# Tuning a nanobody against a HicA family toxin

An arginine on a β-strand, just before a short loop, marks this binding site on a bacterial HicA family toxin from a type II toxin-antitoxin system. All structures and binding outcomes here are computed, not measured.

Target: MGLTLKLREAERLLRRLGWEQAGDAKDLIWLYRAADGRMLLRTRMSKGRGDMKGNVASKFRAQLRLTEAEMREALADRLNDEDYLALLHRKGLA

Starting nanobody: QVQLQESGGGLVEAGGSLRLSCLGSGLTDEIKMNGWFRQAPGKEREFVASIRISTRYTNYADSVKGRFTISRDNAKNTVYLQMSSLKPEDTAVYYCAGFLPGYGQVWGQGTQVTVSS

Predicted starting complex, target first:
Amino acid sequence: MGLTLKLREAERLLRRLGWEQAGDAKDLIWLYRAADGRMLLRTRMSKGRGDMKGNVASKFRAQLRLTEAEMREALADRLNDEDYLALLHRKGLA
Amino acid sequence: QVQLQESGGGLVEAGGSLRLSCLGSGLTDEIKMNGWFRQAPGKEREFVASIRISTRYTNYADSVKGRFTISRDNAKNTVYLQMSSLKPEDTAVYYCAGFLPGYGQVWGQGTQVTVSS
């Protein structure tokens, strides 16, 4: 059984963590920049209503470099943008 | 379509303060993150401070933490760097940066800051 995540919730999460859409609002690519502006991470997310199912949701989480526990904290609004960057730094990714 | 212009540089005594400004013009709503960088002669450009516009989260290089503050006035489309407790090693050309969606970025022409001992 994989994580199920509503697309609108995923978008809100990306914005809360400091991710940005590449280009205009039609773009499916999201990017994350380090504090110094370097492009560090990328994920692709479908638009519209609906859910990310199983494998897709797990890949999304992995692209955010989050464990399942960290993802639960982020979805519960207990991991903000400051926490996320610190977490990436601790993982040696930032 | 987006241009940045720094101002406020100059000569200042060690221990002094200075405020740099970075005025944006054009399609500035596309900027997602602003930053300040600096480059001393013979050295590579280095990160000083940044602010994510959507979250307002700020970051600083260790060498300036507690002494410098980045801020943004959205109504004036201006980014500031308030520098305090200045040291001779802060001497550099300071550049304002704007990071656009995707890989786009824009830079100002730079303003010289010289800190005398």

Numbering is sequential along each chain, without an antibody numbering scheme. Mutations are always in the binder, and each mutant is compared with the parent sequence, the best design so far.

## Mutant 1

Q: Binder Ser50 (CDR2) hydrogen-bonds to the target's Ala35 backbone, and Tyr103 (CDR3) rests against target Met39. Keep S50T+Y103F, cut it, or stay indifferent?

A: Cut; predicted binding worsens. Both contacts survive and Thr50 adds packing on Ala35, so the contacts do not explain the loss.

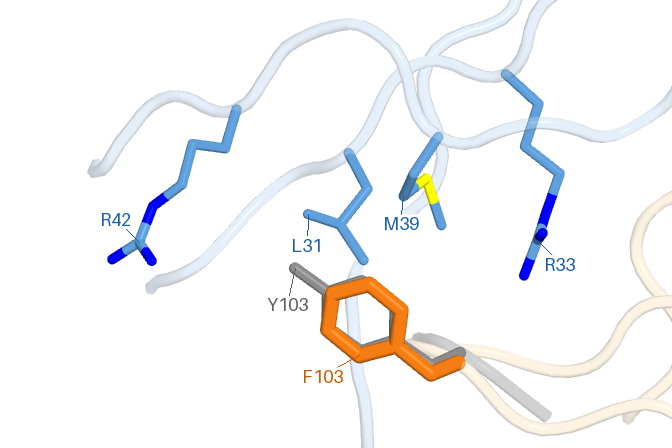
Y103F near target Leu31, Arg33, Met39 and Arg42, with the old side chain gray, the new one orange and target residues blue. Only one of the repeated predictions is pictured each time, with dashes for its possible hydrogen bonds; the discussion ignores those that don't recur across predictions.

## Mutant 2

Q: Binder Phe99 (CDR3) lies against target Arg33 and Gly37. Which way does F99L push binding?

A: Sharply downward, by prediction. No reliable complex emerges. Branched leucine probably cannot replace a flat ring against arginine and glycine.

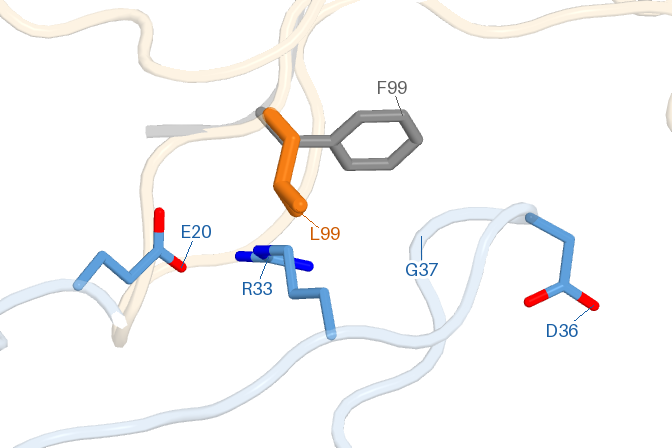
F99L laid onto the parent's pose, with target Glu20, Arg33, Asp36 and Gly37.

## Mutant 3

Q: Binder Tyr57 (CDR2) contacts the target's helical Asp81 and Glu82. Would Y57N bind more weakly or more strongly?

A: More strongly, the prediction says. Asn57 touches only Asp81; a compact polar residue may suit this acidic surface better than a bulky ring. Y57N joins the parent sequence.

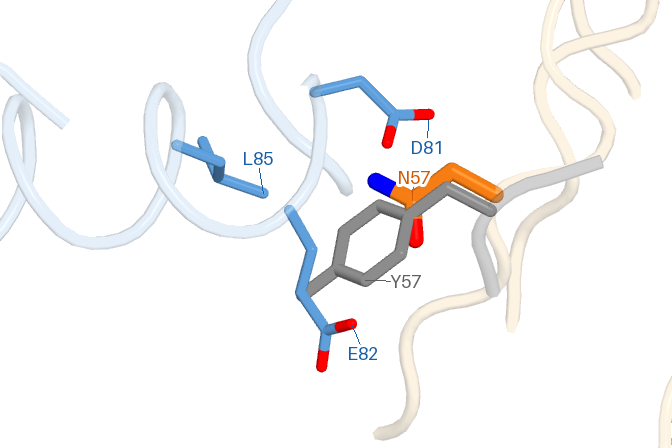
Y57N with target Asp81, Glu82 and Leu85.

## Mutant 4

Q: Binder Ser50 bonds to the target's Ala35 backbone, and Pro101 (CDR3) touches target Ala22. Is S50W+P101S deleterious?

A: Yes, severely so in the model, which finds no convincing pose. Tryptophan may crowd the Ala35 loop, though losing proline's rigidity could also contribute.

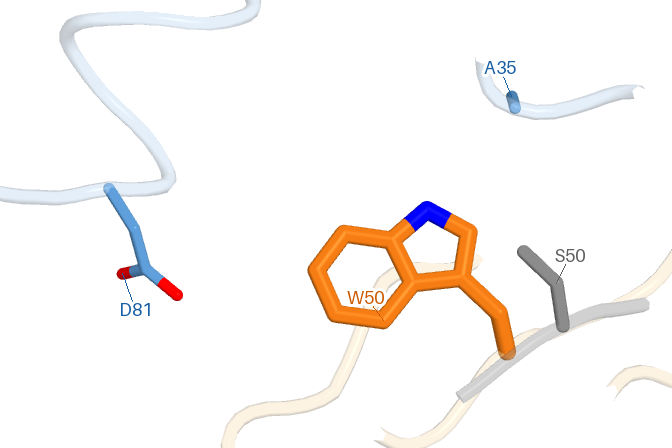
S50W with target Ala35 and Asp81.

## Mutant 5

Q: How does S50N alone, replacing that same hydrogen-bonding serine, affect affinity?

A: Predicted affinity falls steeply, and the docking becomes uncertain. Polarity seems insufficient: the bond to target Ala35 probably needs serine's short reach.

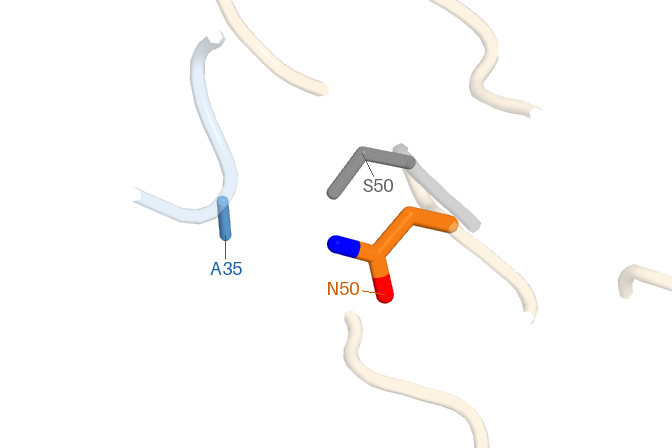
S50N beside target Ala35.

## Mutant 6

Q: Binder Phe99 still covers target Arg33 and Gly37. With Asn57 now present, would one anticipate weaker binding from F99L?

A: Yes, far weaker binding is predicted, again without a trustworthy pose. The gain in CDR2 apparently cannot offset losing the ring.

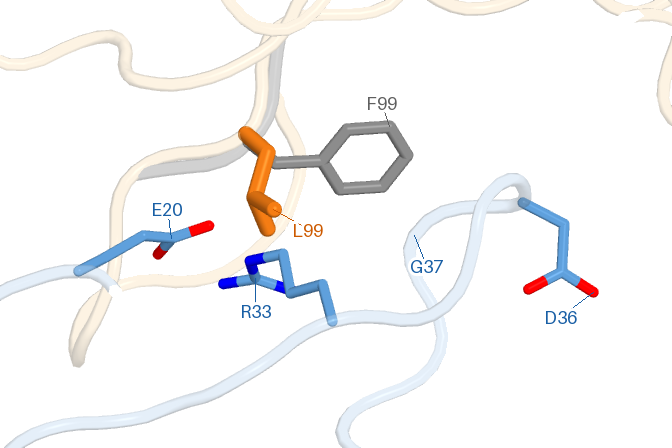
F99L overlaid on the parent's pose, with target Glu20, Arg33, Asp36 and Gly37.

## Mutant 7

Q: In CDR1, binder Lys32 touches target Glu20 and Met33 touches target Arg33. That arginine also meets binder Phe99 and the Leu100 backbone. What is the call on K32N+M33R+F99Y+L100R?

A: Cut; predicted binding drops heavily, with no dependable pose. Two new arginines near the target's own could repel it, but no single mutation can be blamed.

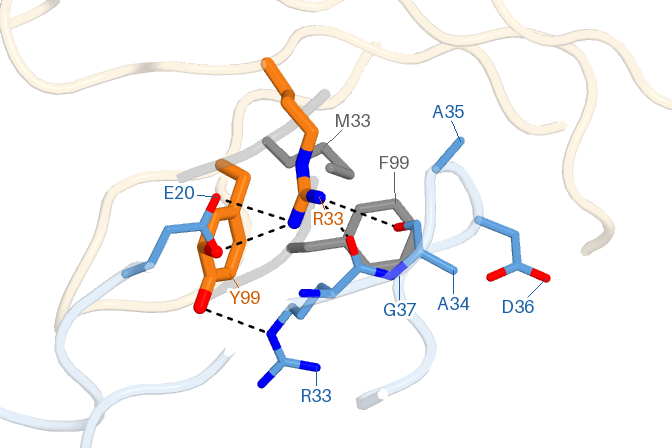
M33R and F99Y with target Glu20, Arg33 and the Ala34 to Gly37 loop.

## Mutant 8

Q: Binder Ser54 (CDR2) grazes target Arg15, and Gly102 (CDR3) brushes target Ala22 and Leu31. Where does S54G+G102A move binding?

A: Nowhere much, by prediction, so the parent stays. Gly54 has no lasting contact, Ala102 skims Ala22, and binder Met33 gains target Ala35. These changes are probably too marginal to matter.

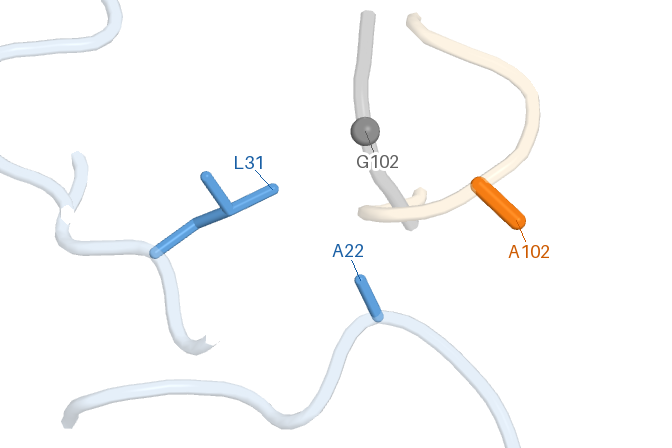
G102A with target Ala22 and Leu31.

## Mutant 9

Q: Binder Lys32 meets target Glu20, and Phe99 covers Arg33 and Gly37. Binder Gly102 skims target Ala22 and Leu31, while Gly104 skims Arg33. Is K32N+F99H+G102I+G104Y weaker or stronger?

A: Much weaker, in the model, with no credible complex. Histidine's smaller, polar ring may serve poorly, or replacing both glycines may strain CDR3; the effects cannot be separated.

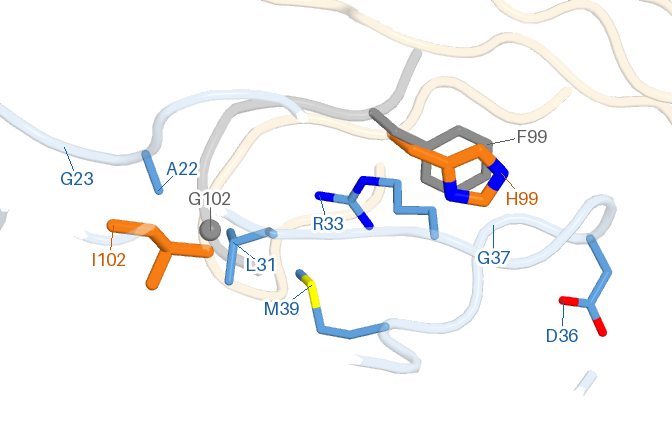
F99H and G102I with target Ala22, Gly23, Leu31, Arg33, Asp36, Gly37 and Met39.

## Mutant 10

Q: Binder Asn59 (CDR2) touches target Ala35, and Gly102 hardly reaches target Ala22 and Leu31. Does N59Q+G102F harm binding?

A: No; it is predicted to help. The longer Gln59 adds target Leu85, and Phe102 settles against Ala22. Either may help by covering nonpolar surface. Both carry forward.

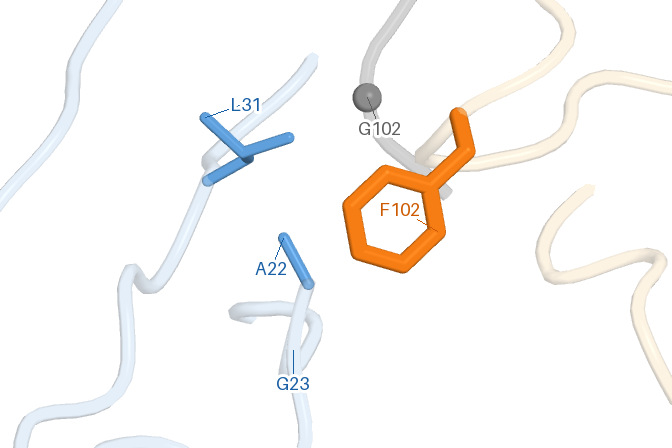
G102F with target Ala22, Gly23 and Leu31.

## Mutant 11

Q: Binder Lys32 contacts target Glu20, and Thr55 (CDR2) hydrogen-bonds to target Asp81. What does K32S+T55Q do to affinity?

A: Computed affinity decreases greatly. Ser32 hydrogen-bonds to Glu20, but Gln55 leaves Asp81 for the target's Arg15 backbone and Gly18. The new bonds apparently cannot make up for losing the Asp81 link, lysine's charge, or both.

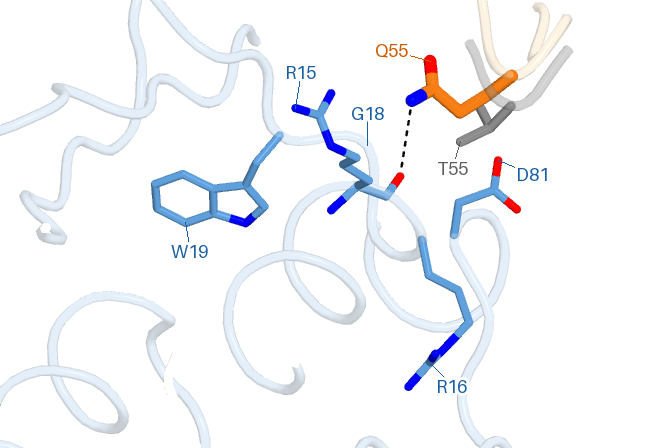
T55Q with target Arg15, Arg16, Gly18, Trp19 and Asp81.

## Mutant 12

Q: Binder Arg52 (CDR2) hydrogen-bonds to target Tyr32 and the Arg33 backbone. Binder Lys32, Thr55 and Gln59 contact target Glu20, Asp81 and Ala35/Leu85, respectively. Should K32D+R52Y+T55R+Q59Y bind less well?

A: Yes, much weaker binding is expected. The pose shifts: Asp32 forms a salt bridge with target Arg33, and Arg55 with Glu20. Tyr52 loses arginine's hydrogen bonds, Tyr59 keeps only Ala35, and binder Asn57, Phe99 and Phe102 lose contacts. The new ion pairs seem a poor trade for that network.

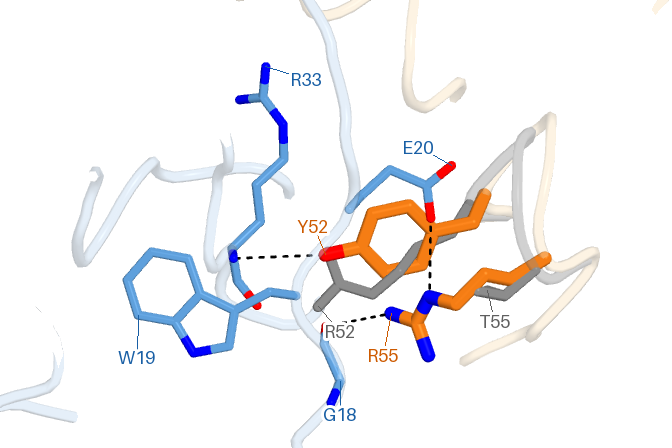
R52Y and T55R with target Gly18, Trp19, Glu20 and Arg33, the old binder laid onto the new pose.

## Mutant 13

Q: Binder Phe99 sits on target Arg33 and Gly37. Is F99Y alone one to keep, cut or shrug at?

A: Shrug; predicted binding is flat, and the parent stands. Tyr99 preserves the packing and hydrogen-bonds to the target's Asp36 backbone. The shared ring seems to be what counts.

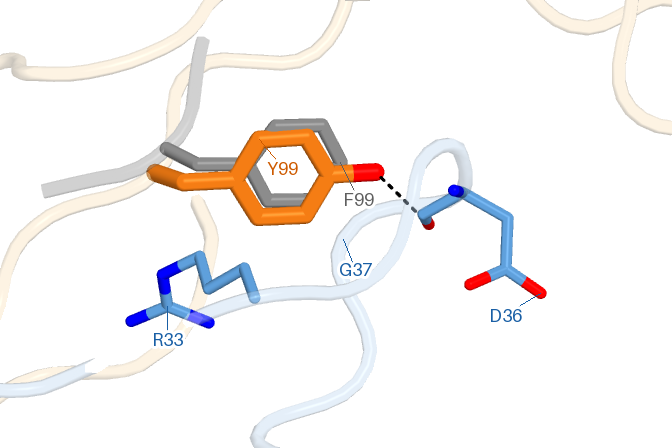
F99Y with target Arg33, Asp36 and Gly37.

## Mutant 14

Q: Binder Ser50 still bonds to the target's Ala35 backbone. In which direction does S50D push binding?

A: Far downward in the prediction, with no settled pose. Aspartate probably fits this tight spot badly and brings negative charge near target Asp36.

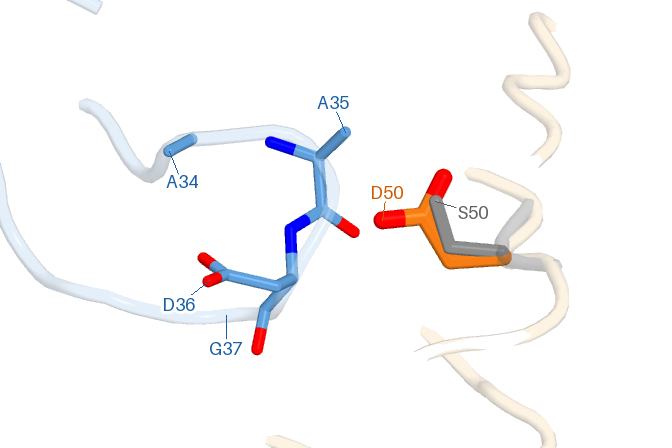
S50D laid onto the parent's pose, with target Ala34, Ala35, Asp36 and Gly37.

## Mutant 15

Q: Binder Lys32 and Asn57 touch target Glu20 and Asp81, while Ser50 and the Leu100 backbone bond to target Ala35 and Arg33. Would K32Q+S50A+N57T+L100F bind more weakly or more strongly?

A: Far more weakly, by computation; no firm pose appears. Removing the Ser50 hydroxyl is one plausible cause among four mutations.

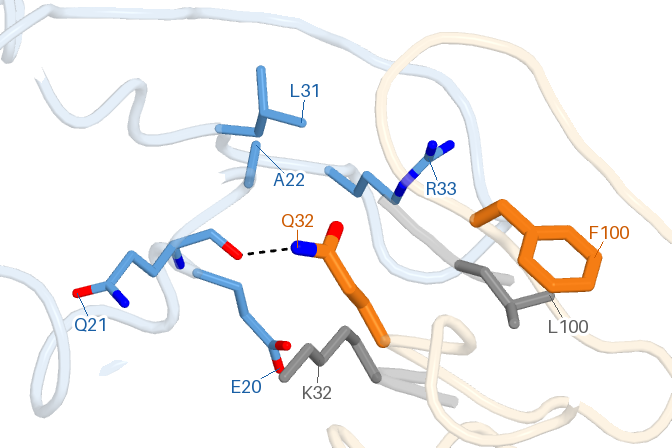
K32Q and L100F with target Glu20, Gln21, Ala22, Leu31 and Arg33.

## Mutant 16

Q: Binder Asn57 touches target Asp81, Gln59 spans Ala35 and Leu85, Phe99 covers Arg33 and Gly37, and Pro101 meets Ala22. Is N57S+Q59W+F99Y+P101A deleterious?

A: No; it is predicted to be advantageous, and all four are kept. Ser57 hydrogen-bonds to Asp81, while Trp59 spreads across Ala35, Asp81, Glu82 and Leu85. Tyr99 bonds to the Asp36 backbone, and Ala101 makes only light contact. Binder Arg52 gains target Gly18 and Asp81, and binder Ser54 bonds to Glu20. Since F99Y alone was neutral, fuller coverage of the helix is a plausible, unisolated explanation.

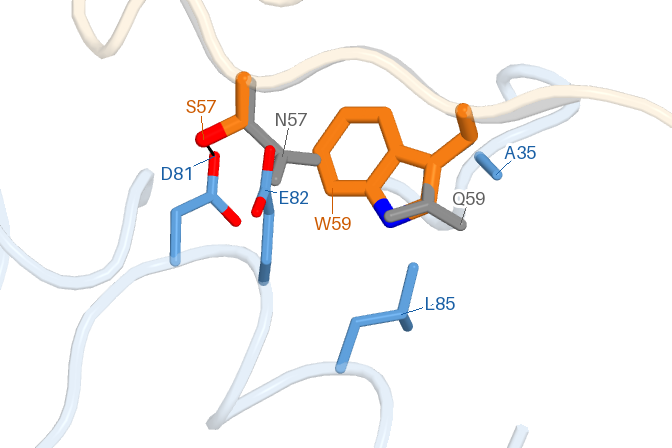
Q59W and N57S with target Ala35, Asp81, Glu82 and Leu85.

## What the target wants

Mutant 16 is the best design, with a confidently modelled interface and far better predicted binding than the start.

Final nanobody: QVQLQESGGGLVEAGGSLRLSCLGSGLTDEIKMNGWFRQAPGKEREFVASIRISTRSTWYADSVKGRFTISRDNAKNTVYLQMSSLKPEDTAVYYCAGYLAFYGQVWGQGTQVTVSS

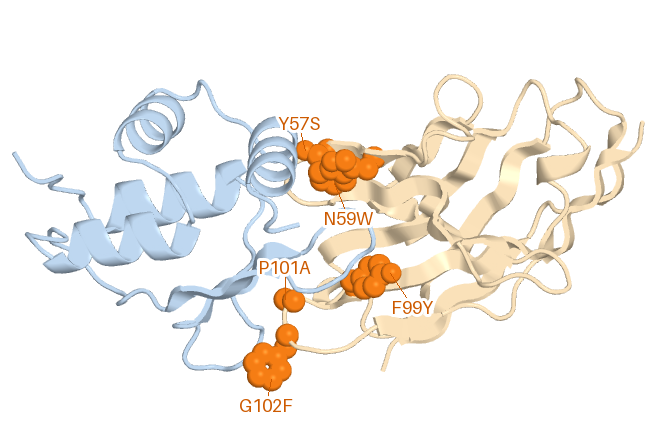
The final complex, with the target pale blue, the binder pale orange and side chains differing from the start as orange spheres.

Around target Arg33 and the following loop, the predictions favor serine at binder position 50 and phenylalanine or tyrosine at 99. Binder Arg52 and the backbones of 100 and 102 hydrogen-bond to Arg33, while framework Phe37 and Phe47 rest against the loop.

At the target's Asp81 helix, they favor a small polar residue at binder 57, alongside Thr55 and an Arg52 salt bridge. Binder Trp59 across the helix and Phe102 on target Ala22 add coverage, and Lys32 stays beside target Glu20, though none of these three positions was tested alone.

The predictions argue against leucine at 99, larger or acidic replacements for Ser50, and combinations that trade the Asp81 contacts for new bonds elsewhere.